The target was a PIN domain-containing protein from Nonomuraea.

Target sequence: MRRAQFAAAGPLLVLDAQALSLLADNHADTVDLAEVSREDGYAATISVATLAEQRRTGQAAARMRWLRSRLVIVPVSEQLADLAAGLLECAGLDGHSNVIDALVTATAASTNAPGRLLTADGSHVPALCKAAVELGSRQIQWLKV

Starting minibinder sequence: QAPAGEVDVSSEKALQRFAYAYLRARALGTDEPDLAGVDPDDPPPLPLDPDERRFFMKQFIRYLIRQAQ

Predicted complex (target, then binder):
């Protein structure tokens, strides 16, 4: 029996916490990357774990609430957690420091379609994406802001 | 030569280089921008208003996505 995958209807554009914050702030390049991905049929998505990282104060909190209502929010299943652990092991990254990035990457790698990951991280997220490809997951492109 | 799936749009010079190459390709009737013919460190000046910049940024993003596949 093959490992179970998250069976989303279409491809996902997964945002990490910083990319989500930039999108909420209307950062021009982030918006353009998200819009191109939406035009390509990618659904804007976050892991539920990303909500735990968000600051919820001031005016940014109100814009975040509005944006959140328009995002696909993917829960952390046992299968996603196992995939994230495999990514950390393959990338040689410490789980305590990198678990959220691993869950975000696992979410992007979890469908039957190629994934996109919107991130400002130039080191750990790229390493996790490369690990996903090395483990035989589908192609992941990371869109760096 | 990167084997990675990275799409990086942070360089304004890279955007200008791409926009110039894009316009040149259309003027010459060719299919793809030729970046090799445009100096990466000093691309020809190409003033872009906000709507033009958004257009070229979207084309640049699509170009980079194709290159990263």
């Amino acid at each position: 029996m093959r490992r179970a995958q998250f069976a989303a209807a279409g491809p996902l554009l997964v945002l990490d916490a910083q990319a989500l914050s930039l999108l909420a702030d209307n950062h021009a390049d982030t918006v353009d990357l998200a819009e191109v991905s939406r035009e390509d049929g990618y659904a804007a998505t976050i892991s539920v774990a990303t909500l735990a990282e968000q600051r919820r104060t001031g005016q940014a909190a109100a814009r975040m609430r509005w944006l959140r209502s328009r995002l696909v929010i993917v829960p952390v299943s046992e299968q996603l957690a196992d995939l994230a652990a495999g990514l950390l092991e393959c990338a040689g990254l410490d789980g305590h420091s990198n678990v959220i990035d691993a869950l975000v990457t696992a979410t992007a790698a979890s469908t039957n379609a190629p994934g996109r990951l919107l991130t400002a991280d130039g080191s750990h997220v790229p390493a996790l994406c490369k690990a996903a490809v090395e483990l035989g997951s589908r192609q992941i492109q990371w869109l760096k802001v | 030569q990167a084997p990675a799936g990275e799409v990086d749009v942070s360089s304004e010079k890279a955007l200008q280089r791409f926009a110039y190459a894009y316009l040149r390709a259309r003027a010459l009737g060719t299919d793809e921008p030729d970046l090799a013919g445009v100096d990466p460190d000093d691309p020809p000046p190409l003033p872009l208003d906000p709507d033009e910049r958004r257009f070229f940024m979207k084309q640049f993003i699509r170009y980079l996505i194709r290159q990263a596949q």

All structures and binding outcomes described here were predicted by computation, and none was measured in an assay.

The first step, V7W+R53E+M57N, gave what was likely a far poorer binder than the starting design. No reliable pose emerged, leaving only the original contacts to interpret. The binder's Val7 had paired its backbone with the target's Trp142 and Lys144 while packing against Leu143. In the binder's second helix, Arg53 had formed a salt bridge with the target's Asp29, and Met57 had rested on Asp32. Tryptophan may have crowded the strand pairing, glutamate may have repelled Asp29, and asparagine offered less packing surface, but these effects could not be separated.

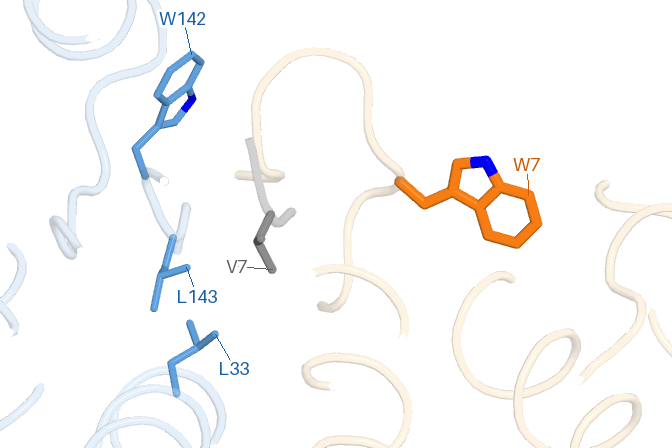
V7W laid onto the earlier pose beside target Leu33, Trp142 and Leu143, with the old side chain gray, the new one orange and target residues blue. In every panel, a dashed line is a polar contact in that particular model; a bond that most other predictions lack is treated as absent in the text.

K58A rendered the binder much less potent in the prediction, with no dependable pose. Lys58, in the second helix, had lain against the target's Glu35 and Val36 and formed salt bridges with Glu35 and Glu39. Alanine has neither the reach nor the charge for this, which suggested that the acidic target helix favored a long, basic side chain here.

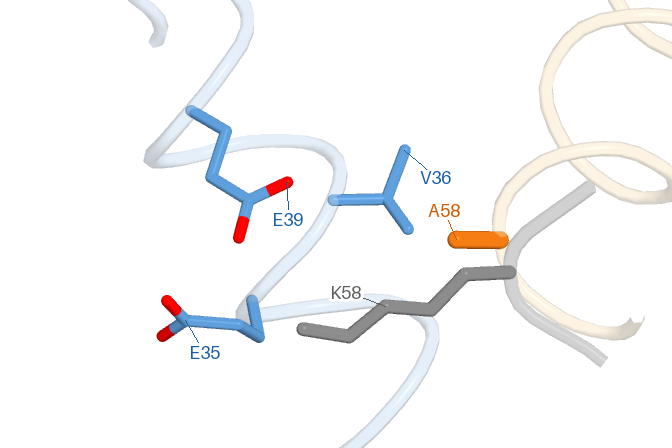
K58A with target Glu35, Val36 and Glu39.

After R54S, the modelled interface was plausibly more stable. Arg54, on the same binder helix, had only grazed the target's Asp32, whereas serine formed a hydrogen bond with it. A short hydroxyl side chain apparently fitted this carboxylate better than a long, charged one. The binder's Lys58 also gained packing against Asp32, although it lost its salt bridge to Glu39, and the binder's Ile65 lost contact with the target's Arg116. This variant became the working design.

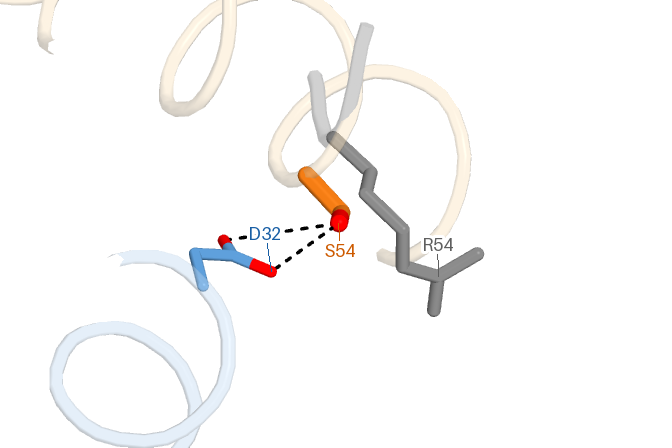
R54S with target Asp32.

The I65L variant was predicted to match the working design in affinity. Near the end of the second helix, Ile65 had made a backbone hydrogen bond to the target's Gln141. Leucine lacked that bond but packed against the target's Arg116, and the binder's Gly5 gained a backbone hydrogen bond with the target's Ile140. The exchange seemed to balance out, and isoleucine was retained.

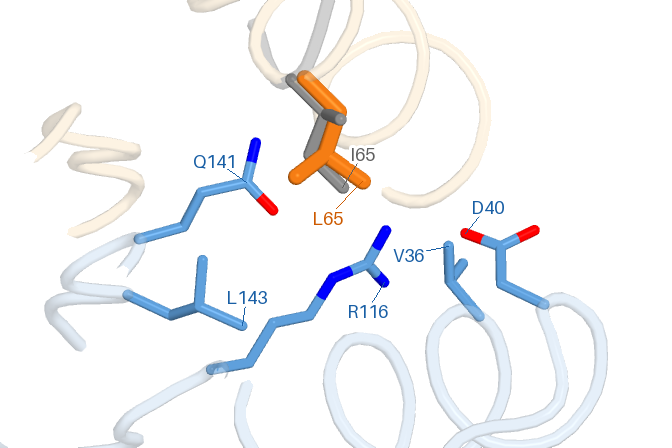
I65L with target Val36, Asp40, Arg116, Gln141 and Leu143.

With V9E, the binder was expected to bind far less strongly, and no convincing pose was found. Val9, in the loop after the binder's first strand, had packed against the target's Leu33 and Val145 and shared a backbone hydrogen bond with Lys144. Placing a carboxylate between these nonpolar side chains would probably cost it its hydration with little in return.

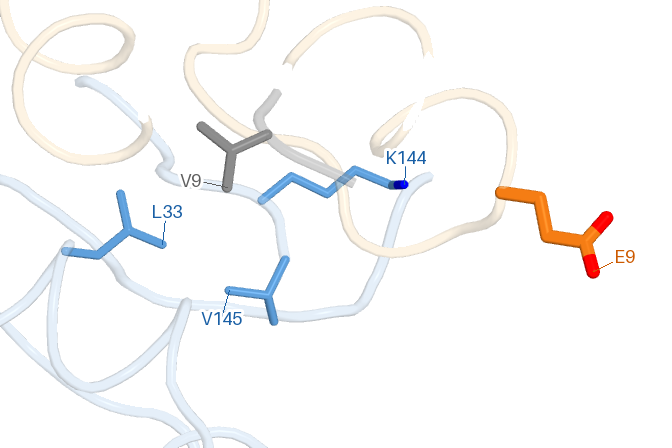
V9E laid onto the earlier pose, with target Leu33, Lys144 and Val145.

T30L+I65L+Q69A produced a binder likely on par with the working design. Binder loop position 30 made no lasting target contact as threonine or leucine. Leu65 again traded the bond to the target's Gln141 for packing on Arg116, and alanine at the binder's C terminus gave up Gln69's marginal contact with Gln141. None of these substitutions was kept at this step.

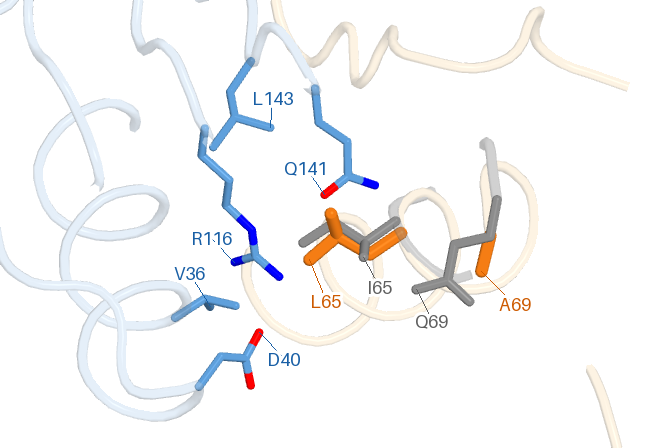
I65L and Q69A with target Val36, Asp40, Arg116, Gln141 and Leu143.

E6L+V9I+K58E left the binder far less potent by prediction. In the binder's strand, Leu6 packed on the target's Trp142 as glutamate had, while Ile9 preserved valine's contacts and also reached the target's Asp29. Glu58, however, lost lysine's packing on the target helix and its salt bridge to Glu35, and brought a negative charge close to Glu39. The binder's Ser54 also lost its bond to Asp32. Charge reversal was the likeliest cause, consistent with K58A, although it was not tested alone.

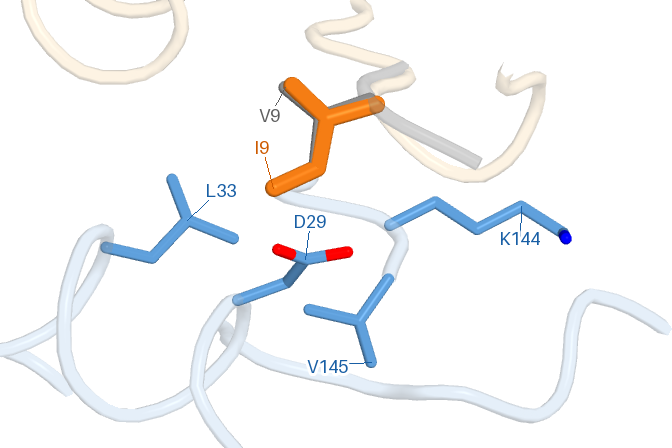
V9I with target Asp29, Leu33, Lys144 and Val145.

Following R62E, the interface was predicted to be much less stable, and the binder could not be placed with confidence. Arg62, a helical turn beyond Lys58, had packed on the target's Val36 and formed a salt bridge with Glu39. Glutamate presumably turned that attraction into repulsion.

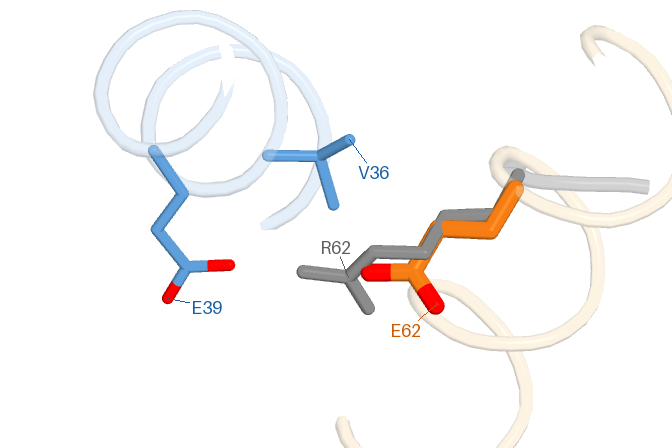
R62E laid onto the earlier pose, with target Val36 and Glu39.

S54V brought a large loss of predicted affinity and yielded no trustworthy pose. Valine could not reproduce the hydrogen bond from the binder's Ser54 to the target's Asp32. Its branched, nonpolar side chain may also have sat poorly against the carboxylate, and it is generally unfavorable in helices.

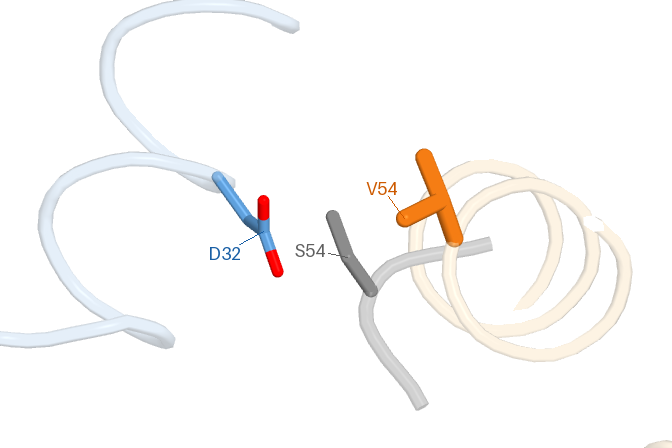
S54V with target Asp32.

The F56V variant was computed to bind about as strongly as the working design. Although position 56 lay in the binder's contacting helix, neither phenylalanine nor valine touched the target consistently, which probably explained the tolerance. Phenylalanine was retained.

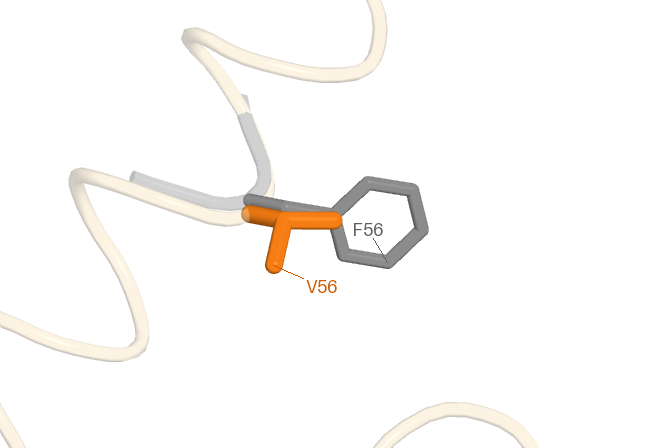
F56V, with no target residue close enough to be drawn.

A4K+P43A+F60M gave a binder that was likely comparable to the working design. In the binder's N-terminal loop, Ala4 had brushed the target's Trp142, and lysine merely extended this light contact to Gln139. Binder positions 43, in a loop, and 60, in the second helix, had no persistent target contact before or after. The binder's Ile65 regained packing on the target's Arg116 without evident benefit, and the set was not adopted.

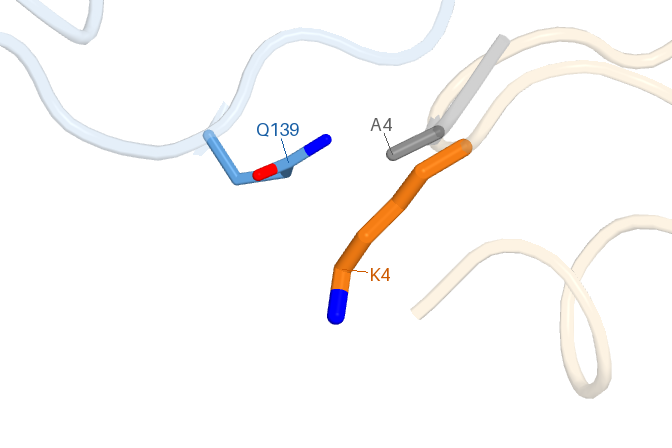
A4K with target Gln139.

I61L+R62E+Q69E sharply reduced the binder's predicted potency, leaving no credible pose. The binder's Ile61 had nestled against the target's Asp32, Leu33 and Val36, and its Gln69 had scarcely reached Gln141. Because R62E, which removed the salt bridge to the target's Glu39, had caused a large loss alone, the result said little about the other two substitutions.

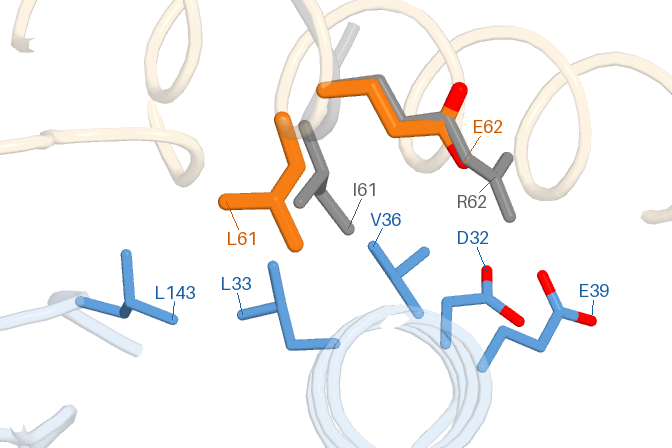
I61L and R62E with target Asp32, Leu33, Val36, Glu39 and Leu143.

With S54A, the computed interface was far less stable. Alanine made only faint contact with the target's Asp32 in place of serine's hydrogen bond, and the binder's Lys58 no longer packed on that residue. Since alanine is small and suits helices, the missing hydroxyl was a better explanation than bulk or helix strain. Arginine had supported a pose without this bond, so polarity beside Asp32 may have mattered as well.

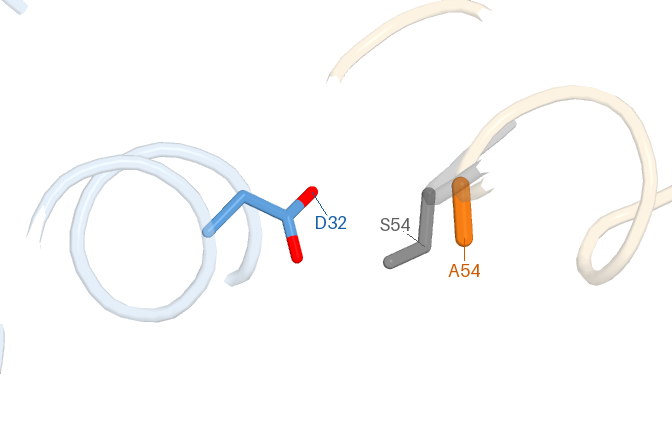
S54A with target Asp32.

For P3A+E6D+K58N, the prediction was a large affinity loss, with no well-defined pose. The binder's Pro3 and Glu6 had both packed on the target's Trp142, and their smaller replacements offered less surface. Asparagine lacked the length and charge with which the binder's Lys58 had engaged the target's Asp32, Glu35 and Val36. This agreed with the other results at position 58, but the contributions remained unresolved.

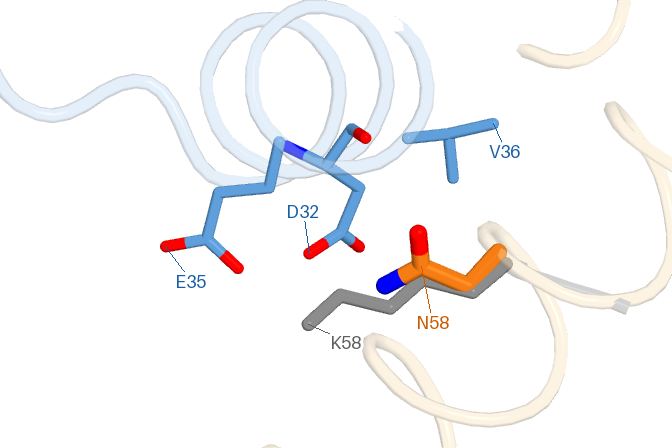
K58N laid onto the earlier pose, with target Asp32, Glu35 and Val36.

The I65L+A68S+Q69A variant was expected to bind more strongly than the working design. At the end of the binder's second helix, Ser68 formed a hydrogen bond with the target's Gln141, which alanine had only skimmed. Leu65 now both packed on the target's Arg116 and kept the backbone bond to Gln141, while position 69 stayed peripheral. The earlier neutral results with I65L and Q69A pointed toward serine, though A68S was never isolated and may have depended on them. All three substitutions entered the working design.

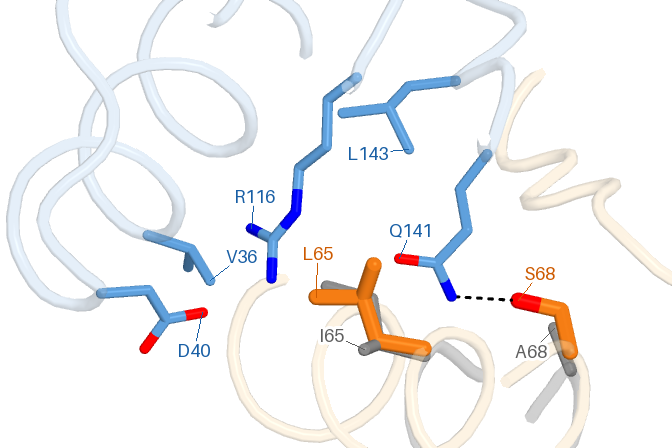
I65L and A68S with target Val36, Asp40, Arg116, Gln141 and Leu143.

R53V+K58A+L65I made what was likely a much poorer binder, for which no reliable pose was obtained. Valine could not maintain the salt bridge from the binder's Arg53 to the target's Asp29, and alanine removed the side chain with which Lys58 had packed on Asp32, Glu35 and Val36. The binder's Leu65 had contacted the target's Arg116 and Gln141, but isoleucine had been tolerated there earlier. K58A might have sufficed to explain the loss, and the working design stood.

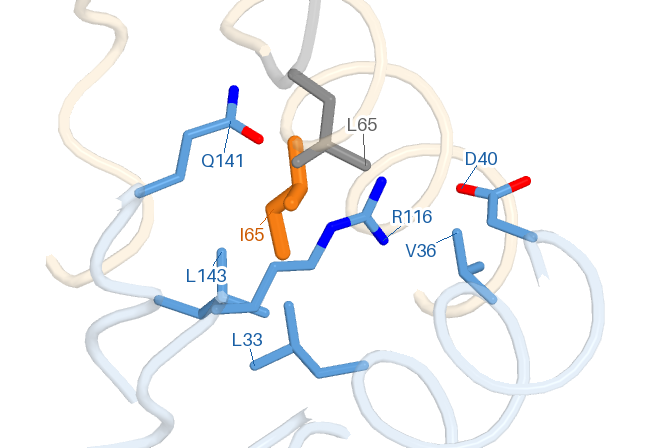
L65I laid onto the earlier pose, with target Leu33, Val36, Asp40, Arg116, Gln141 and Leu143.

The best design overall carried R54S+I65L+A68S+Q69A. It had a confidently modelled interface and was predicted to bind far better than the starting design.

Final sequence: QAPAGEVDVSSEKALQRFAYAYLRARALGTDEPDLAGVDPDDPPPLPLDPDERSFFMKQFIRYLLRQSA

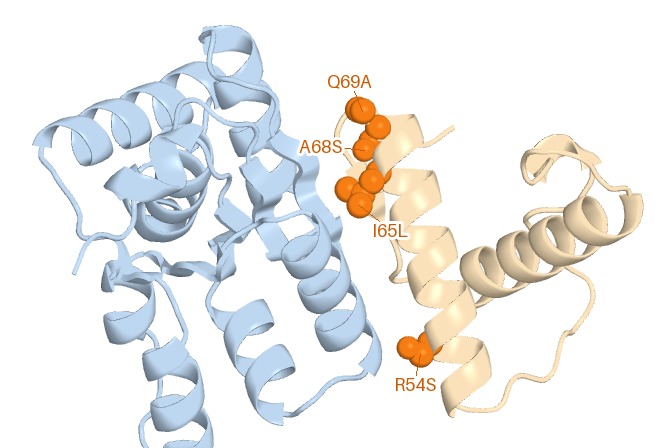
The whole final complex, with the target pale blue, the binder pale orange and side chains that differ from the start shown as orange spheres.

Taken together, the predictions favored a binder that engaged both a target strand and an acidic target helix. Binder Gly5, Val7 and Val9 paired through their backbones with target Trp142 and Lys144, supported by packing from Glu6 and Asp8 and a hydrogen bond from Ser10. Position 9 suited a nonpolar side chain against target Leu33 and Val145. Along the binder's helix, Met57 and Ile61 supplied packing, Arg53 paired with target Asp29, and Arg62 with Glu39 and Asp40, although positions 53, 57 and 61 were never varied alone. Lys58 ended without its salt bridges but still lay across target Asp32, Glu35 and Val36, suggesting that its length mattered alongside its charge. Small hydroxyl side chains were favored at binder position 54, facing target Asp32, and more tentatively at 68, facing Gln141, with leucine or isoleucine acceptable at 65. The predictions argued against acidic residues at binder positions 9, 58 and 62, a shortened side chain at 58, and nonpolar residues at 54, while substitutions away from the interface made little apparent difference.